The target was a Corynebacterium protein containing a DnaB-like helicase N-terminal domain. Its site was a mostly helical surface, where several arginines and other polar side chains surrounded a small hydrophobic patch.

Target sequence: MTTPTKESTRPAATSGKVQQDNDGAALTSPDYSSALHSTEAELSLLRGLLAARAGRVADLANRLDARDFYMPHHGAIYAAITVAAQRLHDEGHPDAPLQPDLIQQDLQAAGNLSDTVASALLQATSGKYLPPVMADVYRLADGLKRMRLHRALDSAGHELINAASSGTDDDIRRCMNQIAFLPHMAHRAGLEVA

The starting design, a 92-residue minibinder: MDDRMIIKQSLDEPGVYEVTIANPVIAAKLVKAVKAKGLKYKFKRLSKSGNVYSIKIYGVKSIQELVELLLEADPNADPEFVKPESSKSRRR

This is the structural model for those sequences.
Amino acid sequence: MTTPTKESTRPAATSGKVQQDNDGAALTSPDYSSALHSTEAELSLLRGLLAARAGRVADLANRLDARDFYMPHHGAIYAAITVAAQRLHDEGHPDAPLQPDLIQQDLQAAGNLSDTVASALLQATSGKYLPPVMADVYRLADGLKRMRLHRALDSAGHELINAASSGTDDDIRRCMNQIAFLPHMAHRAGLEVA
Amino acid sequence: MDDRMIIKQSLDEPGVYEVTIANPVIAAKLVKAVKAKGLKYKFKRLSKSGNVYSIKIYGVKSIQELVELLLEADPNADPEFVKPESSKSRRR
Repeated sequence: MTTPTKESTRPAATSGKVQQDNDGAALTSPDYSSALHSTEAELSLLRGLLAARAGRVADLANRLDARDFYMPHHGAIYAAITVAAQRLHDEGHPDAPLQPDLIQQDLQAAGNLSDTVASALLQATSGKYLPPVMADVYRLADGLKRMRLHRALDSAGHELINAASSGTDDDIRRCMNQIAFLPHMAHRAGLEVA
Repeated sequence: MDDRMIIKQSLDEPGVYEVTIANPVIAAKLVKAVKAKGLKYKFKRLSKSGNVYSIKIYGVKSIQELVELLLEADPNADPEFVKPESSKSRRR
């Protein structure tokens, strides 16, 4: 089964074939229908990183930040992944794959392995899902930055309406100062604006 | 790593901003950027256990200059501007 276009989120059964080969249907991928966040996109991205080589993860760290994740515990896992990847790279092992047990150990040692974080790490390392290849990881990362931009726009819109109707001079100033960062977020998401 | 920047703008002193950062690498980069621009600043460590730092920056000419400083320190900056603190005494 091949999927040349993105048309639906229906489960696709692939009879002995590669996961991205859907017969005339859209490629199987997580549902990103929400413009504000997708937990499945975040888990898929983490799954790909946990199968990736340290050098490639270190390169991605220049373009994706833990704060691009909507779920804080997903961001915490990503941060631990980038720290471990940088360490492996610095030790001369850029071709070493990350190991989920190493990430768990690092999170525990830092005091960051809450039940929620541990559960998310288990979900990301499940053997039921094939990890996306790095090209798809980069695409998912771009999606996260776009969703973060949408969240920032949504928040700024609410703040603008509130400031317009009942904001003190201080509230208006804070709103205007906060908005000054929107062009940077748009740039990070691939949009050229002012 | 916790990269959140908390920004307080002084109501009493134009062009003065206090930036609180819980990341020592980003805090050091901000100090470096501020020094490179020739701006006055005060730097303190607020909590050793949390690696929390305060950088008070003086003589900032515009919000755009502040944005440039913060982005130089952290290209992924997502600062939160909070209610300013007044340093006025009682009586006006």

Nothing here was measured; every structure and outcome is a computed prediction. Each variant was built from the best design so far, the incumbent, and compared with it, and all mutations were in the binder.

The first variant combined Asp3Thr and Ile63Phe. Loop residue Asp3 had rested against the target's Arg67 and made a backbone hydrogen bond with it, while Ile63, in helix 2, lay against the target's Asn177. The calculation strongly disfavored the pair. No reliable binding pose emerged, so either a crowding ring at 63 or a disturbed arginine contact could have been responsible.

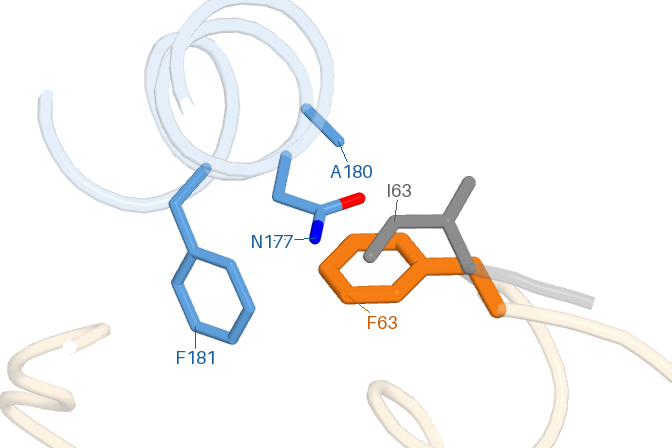
Ile63Phe beside Asn177, Ala180 and Phe181, with the old side chain in gray, the new one in orange and target residues in blue. Only one of the repeated predictions is pictured each time, with dashes for its possible hydrogen bonds; the text goes by what most predictions agree on, which may be fewer bonds.

Glu80His altered a loop residue that only grazed the target's Gln178. The calculation was indifferent, and the starting design stayed. Histidine made the same marginal contact, suggesting that the interface depended little on this glutamate.

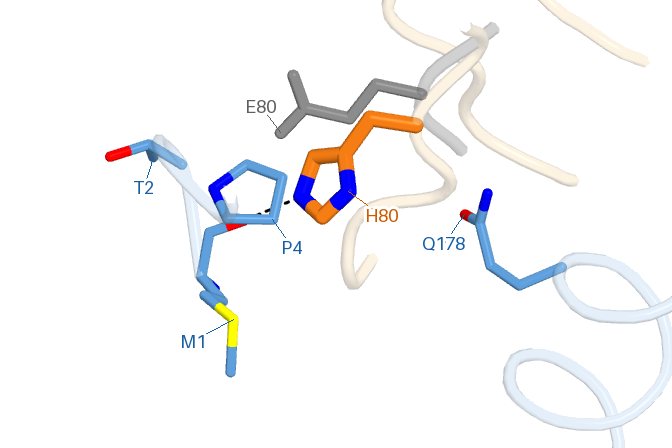
Glu80His, shown with the target's Gln178 and its N-terminal Met1, Thr2 and Pro4.

Next came Leu70Tyr with Asp74Pro. Leu70, in helix 2, had packed against the target's Phe181, and Asp74, in the following loop, had formed a salt bridge with the target's Arg67. This variant was heavily disfavored and could not be placed on the target with confidence. Proline removes the charge and restricts the backbone, and tyrosine needs more room than leucine, so both were plausible causes.

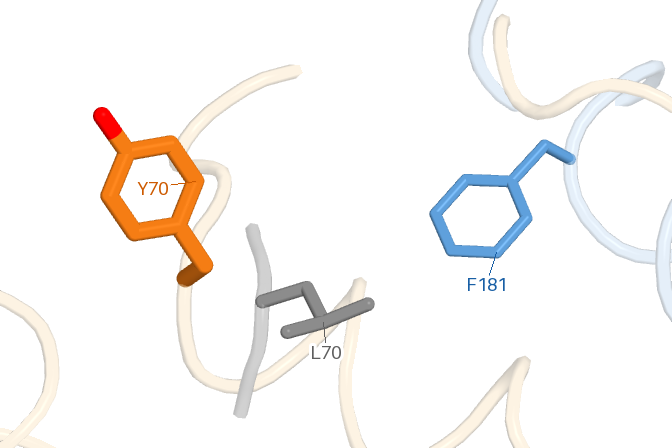
Leu70Tyr near the target's Phe181, with the variant laid onto the earlier design's pose.

Leu11Asn put an amide at a loop position that had brushed the target's Asp170 and Arg173. It was neither favored nor disfavored, and was not kept. Asn11 gained a hydrogen bond to Asp170, but the binder's Gln9 lost its contacts with the target's Arg173 and Asn177, so gain and loss may have cancelled.

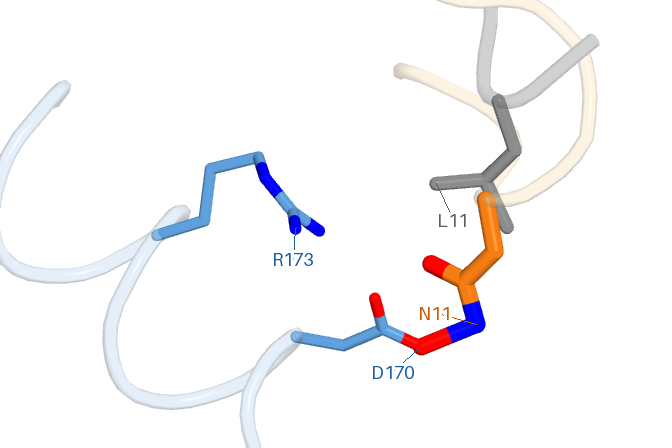
Leu11Asn with the target's Asp170 and Arg173.

Asp74Asn, on its own, replaced the salt-bridge partner of the target's Arg67. The calculation disfavored it by a wide margin, and no dependable pose remained. Asparagine is almost the same size as aspartate and can still hydrogen bond, which pointed to the negative charge as the property that mattered.

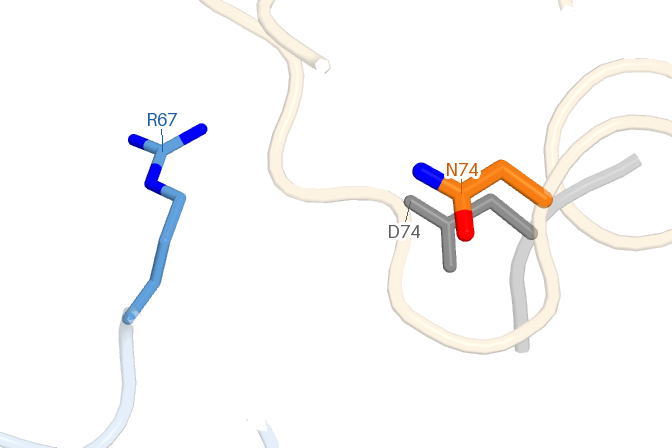
Asp74Asn next to the target's Arg67.

Another variant paired Ile63Val with Asp74Asn, shortening the side chain against the target's Asn177 while neutralizing the one facing its Arg67. It too was strongly disfavored, with no convincing pose. Asp74Asn alone had done as much, so little could be learned about valine at 63.

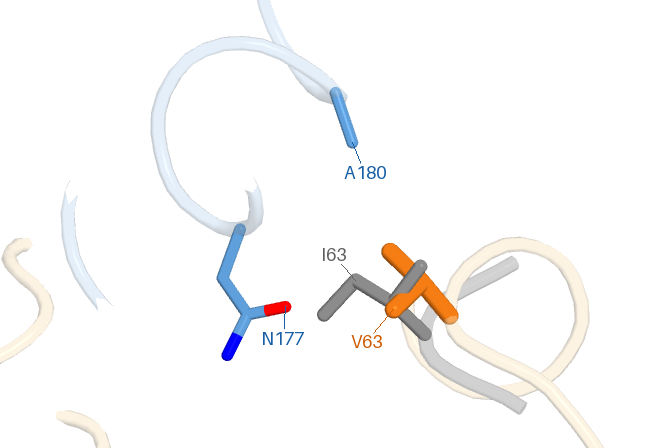
Ile63Val with the target's Asn177 and Ala180.

Gln9Glu and Glu80Lys were tried together. Gln9, in the first strand, had leaned on the target's Arg173 and hydrogen bonded to its Asn177; Glu80 had been at the fringe of its Gln178. The calculation favored this variant, which became the incumbent. Glu9 kept the hydrogen bond but no longer packed against Arg173, and Lys80 remained peripheral. These contacts did not explain the gain. A better charge distribution near the target's arginines was possible, but neither mutation could be credited alone.

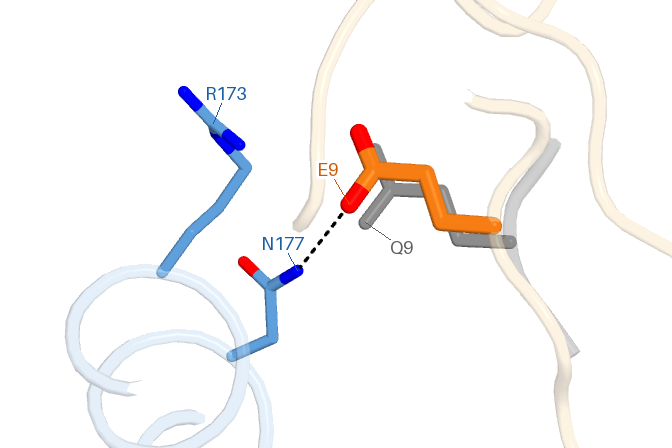
Gln9Glu beside the target's Arg173 and Asn177.

Phe81Thr and Lys83Gln changed two loop residues. Phe81 had nestled against the target's Arg174, Asn177, Gln178 and Phe181, with a backbone hydrogen bond to Gln178, while Lys83 lay against Arg174 despite their like charges. The result was sharply disfavored, and the pose became uncertain. Losing the broad aromatic surface probably outweighed any relief of repulsion, though the two effects were not separated.

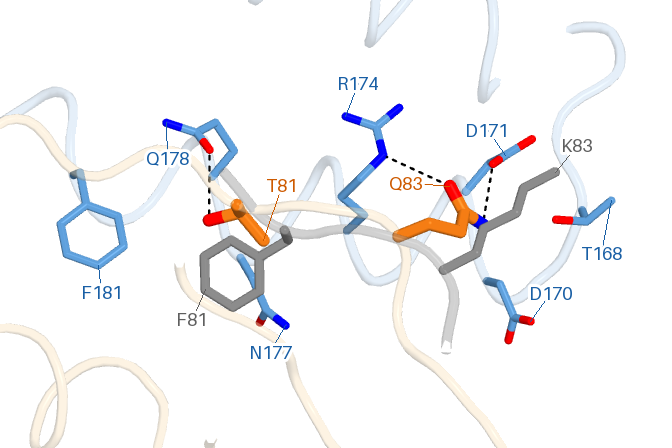
Phe81Thr and Lys83Gln among target residues including Arg174, Asn177, Gln178 and Phe181.

Leu71Val arrived with Asn76Asp. In the incumbent, Leu71 of helix 2 touched the target's His184, and loop residue Asn76 hydrogen bonded to its Asp65 and Arg188. The pair was favored by the calculation, and both were carried forward. Val71 contacted the target's Phe181 as well as His184, and the binder's Ile63 gained a contact with the target's Ala180. Asp76 formed a salt bridge with Arg188 and a backbone hydrogen bond with the target's Arg148, although it sat close to the negative Asp65. The new ion pair, a better-seated helix, or both may have paid for that repulsion.

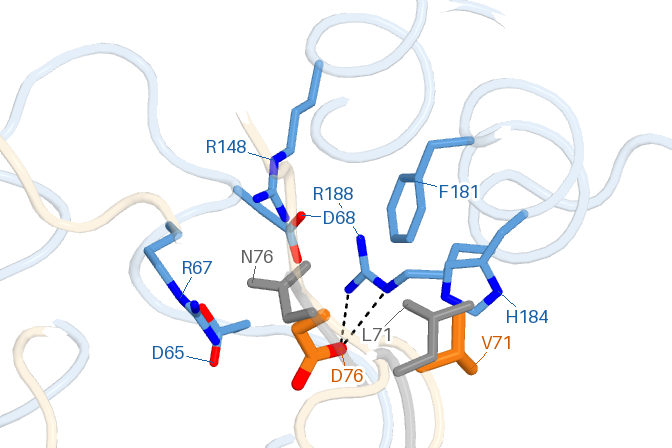
Asn76Asp and Leu71Val with target residues including Asp65, Arg148, Phe181, His184 and Arg188.

Phe81Gln changed only the ring lying against the target's Arg174, Asn177 and Gln178. The calculation strongly disfavored it. Glutamine nevertheless touched the same residues and kept the backbone hydrogen bond. The binder even gained contacts, from Ile7 to the target's Phe181 and from Asp78 to its Arg148. The list of partners therefore did not explain the loss; perhaps a flexible amide filled the space less well than a rigid ring.

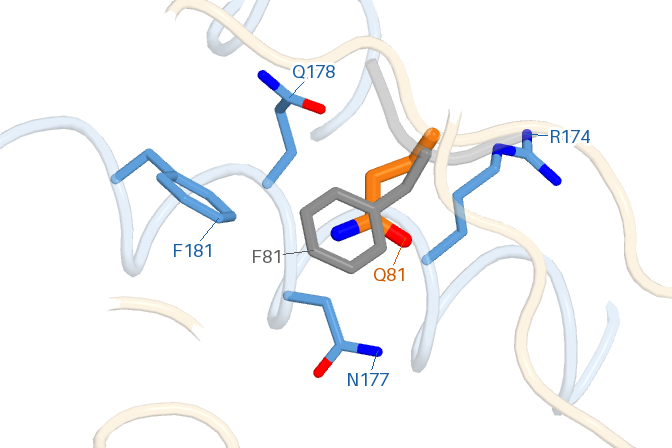
Phe81Gln against the target's Arg174, Asn177, Gln178 and Phe181.

Ile26Arg and Ala77Lys added two positive charges. Ile26, in helix 1, had just reached the target's Arg67, and loop residue Ala77 had lightly touched its Arg67, Arg148, Phe181 and Met185. This combination was heavily disfavored and yielded no trustworthy pose. Long cationic side chains may have been repelled by the arginines, or may simply have lacked room.

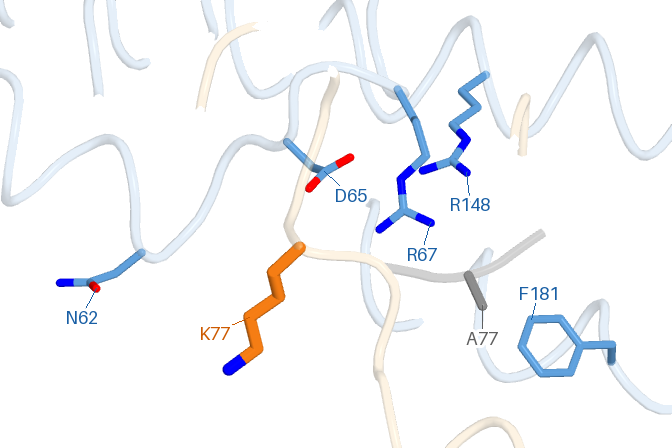
Ala77Lys near the target's Asp65, Arg67, Arg148 and Phe181, with the variant superimposed on the earlier design's pose.

Leu11Met exchanged one hydrophobic side chain for another at the edge of the target's Asp170. The calculation had no real preference, so leucine stayed. Methionine was just as loosely engaged, consistent with a position on the rim.

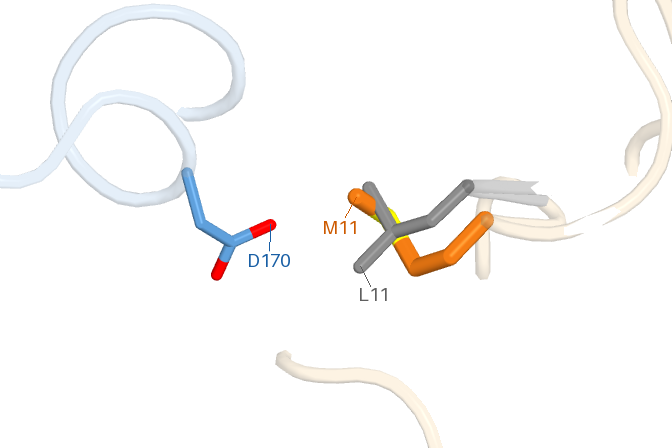
Leu11Met near the target's Asp170.

Leu70Ile moved the branch point of a side chain that by then only skimmed the target's Phe181. Favored by the calculation, it became the new incumbent. Ile70 packed against the ring, suggesting that its shape suited this spot, since size and hydrophobicity had hardly changed.

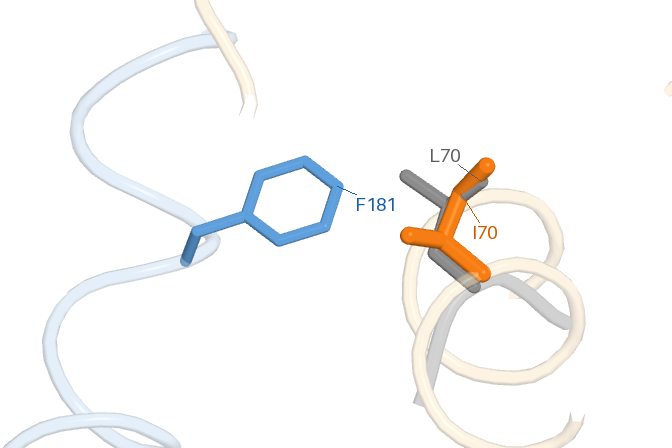
Leu70Ile beside the target's Phe181.

Ala77Gln and Phe81Trp enlarged two loop residues. Ala77 had made glancing contacts with the target's Arg67, Arg148, His184 and Met185, while Phe81 covered its Arg174, Asn177, Gln178 and Phe181. The calculation came down strongly against the variant. Trp81 kept all those partners, and Gln77 grazed only the two arginines. The contacts offered no clear cause, though extra bulk at either position may have strained the fit.

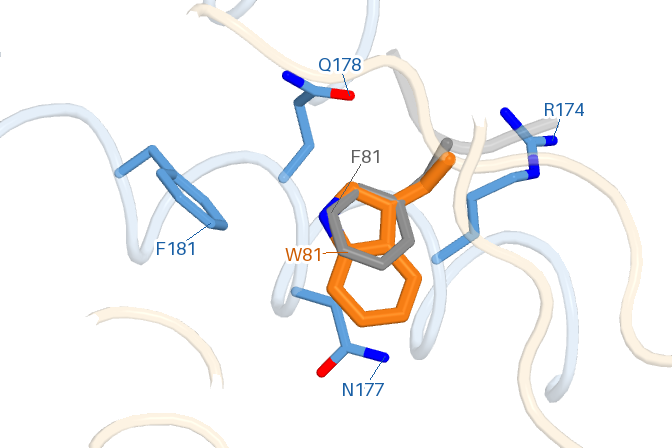
Phe81Trp with the target's Arg174, Asn177, Gln178 and Phe181.

Leu11Phe was combined with Lys80His. Leu11 now packed against the target's Asp170, and Lys80 still scarcely reached its Gln178. The variant was disfavored, though less severely than the previous one. Phe11 made only faint contact with Asp170, and His80 stayed marginal. Looser packing or the loss of lysine's charge could have contributed.

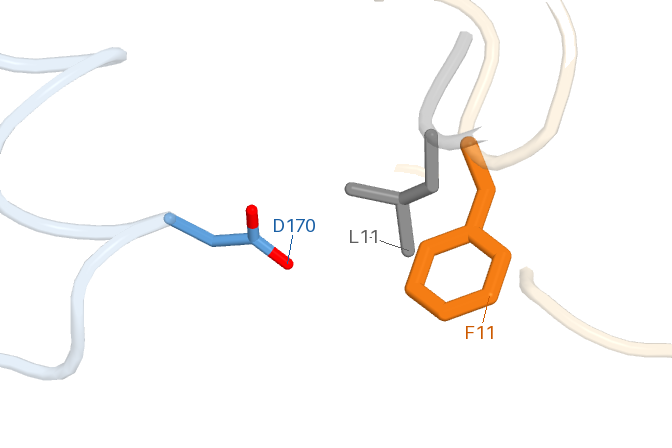
Leu11Phe next to the target's Asp170.

Gln64Phe and Ile70Leu both lay in helix 2, where Gln64 had no lasting target contact and Ile70 pressed on the target's Phe181. The calculation rated the variant about level with the incumbent, which was retained. Phe64 brushed the target's Ala180, and Leu70 drew back from Phe181. Elsewhere in the binder, Glu9 gained a salt bridge to the target's Arg173 and Val71 gained packing on Phe181, while Phe81 lost its contacts with the target's Arg174 and Phe181. The gains may have offset these losses and the return to leucine.

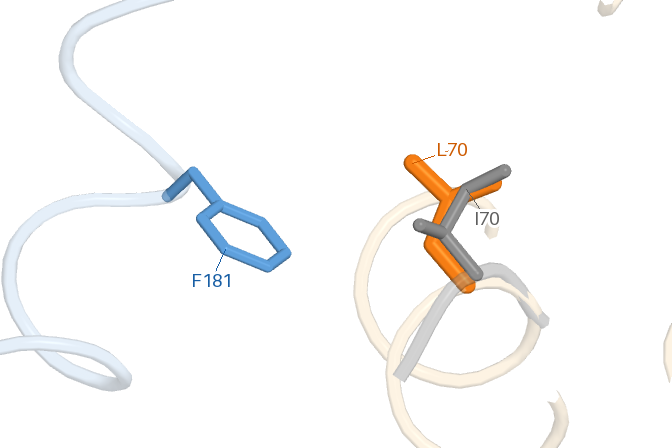
Ile70Leu beside the target's Phe181.

The best design carried Gln9Glu, Leu70Ile, Leu71Val, Asn76Asp and Glu80Lys. The calculation favored it greatly over the start, and its interface was confidently predicted.

Final sequence: MDDRMIIKESLDEPGVYEVTIANPVIAAKLVKAVKAKGLKYKFKRLSKSGNVYSIKIYGVKSIQELVELIVEADPDADPKFVKPESSKSRRR

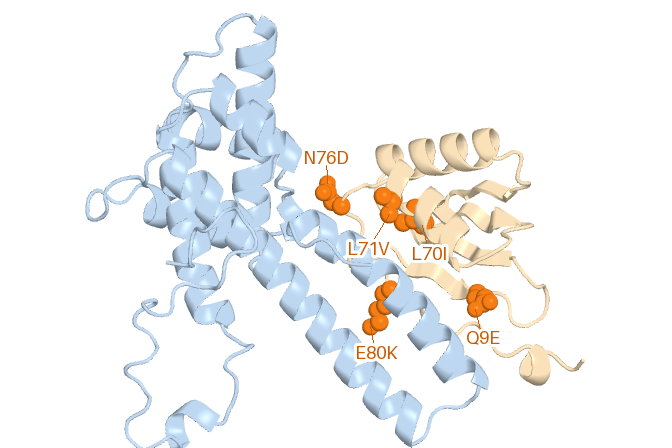
The whole final complex, with the target in pale blue, the binder in pale orange and side chains that differ from the start as orange spheres.

For this target, the predictions favored a binder helix presenting aliphatic side chains (Ile63, Val67, Ile70 and Val71) to the target's Asn177, Ala180, Phe181 and His184. In the adjoining binder loop, the clearest preferences were a negative charge at 74, facing the target's Arg67, and phenylalanine at 81, each supported by a single mutation. The binder's Pro75 and Pro79 supplied backbone hydrogen bonds but were never varied. Acids at binder positions 76 and 9, facing the target's Arg188 and Asn177, were favored within double mutations, while positions 11 and 80 tolerated some substitution. The predictions argued against neutralizing Asp74 or replacing Phe81 and, less certainly because the mutations came in pairs, against aromatic rings at 63 or 70, long side chains at 77, and positive charge near the target's Arg67 and Arg148.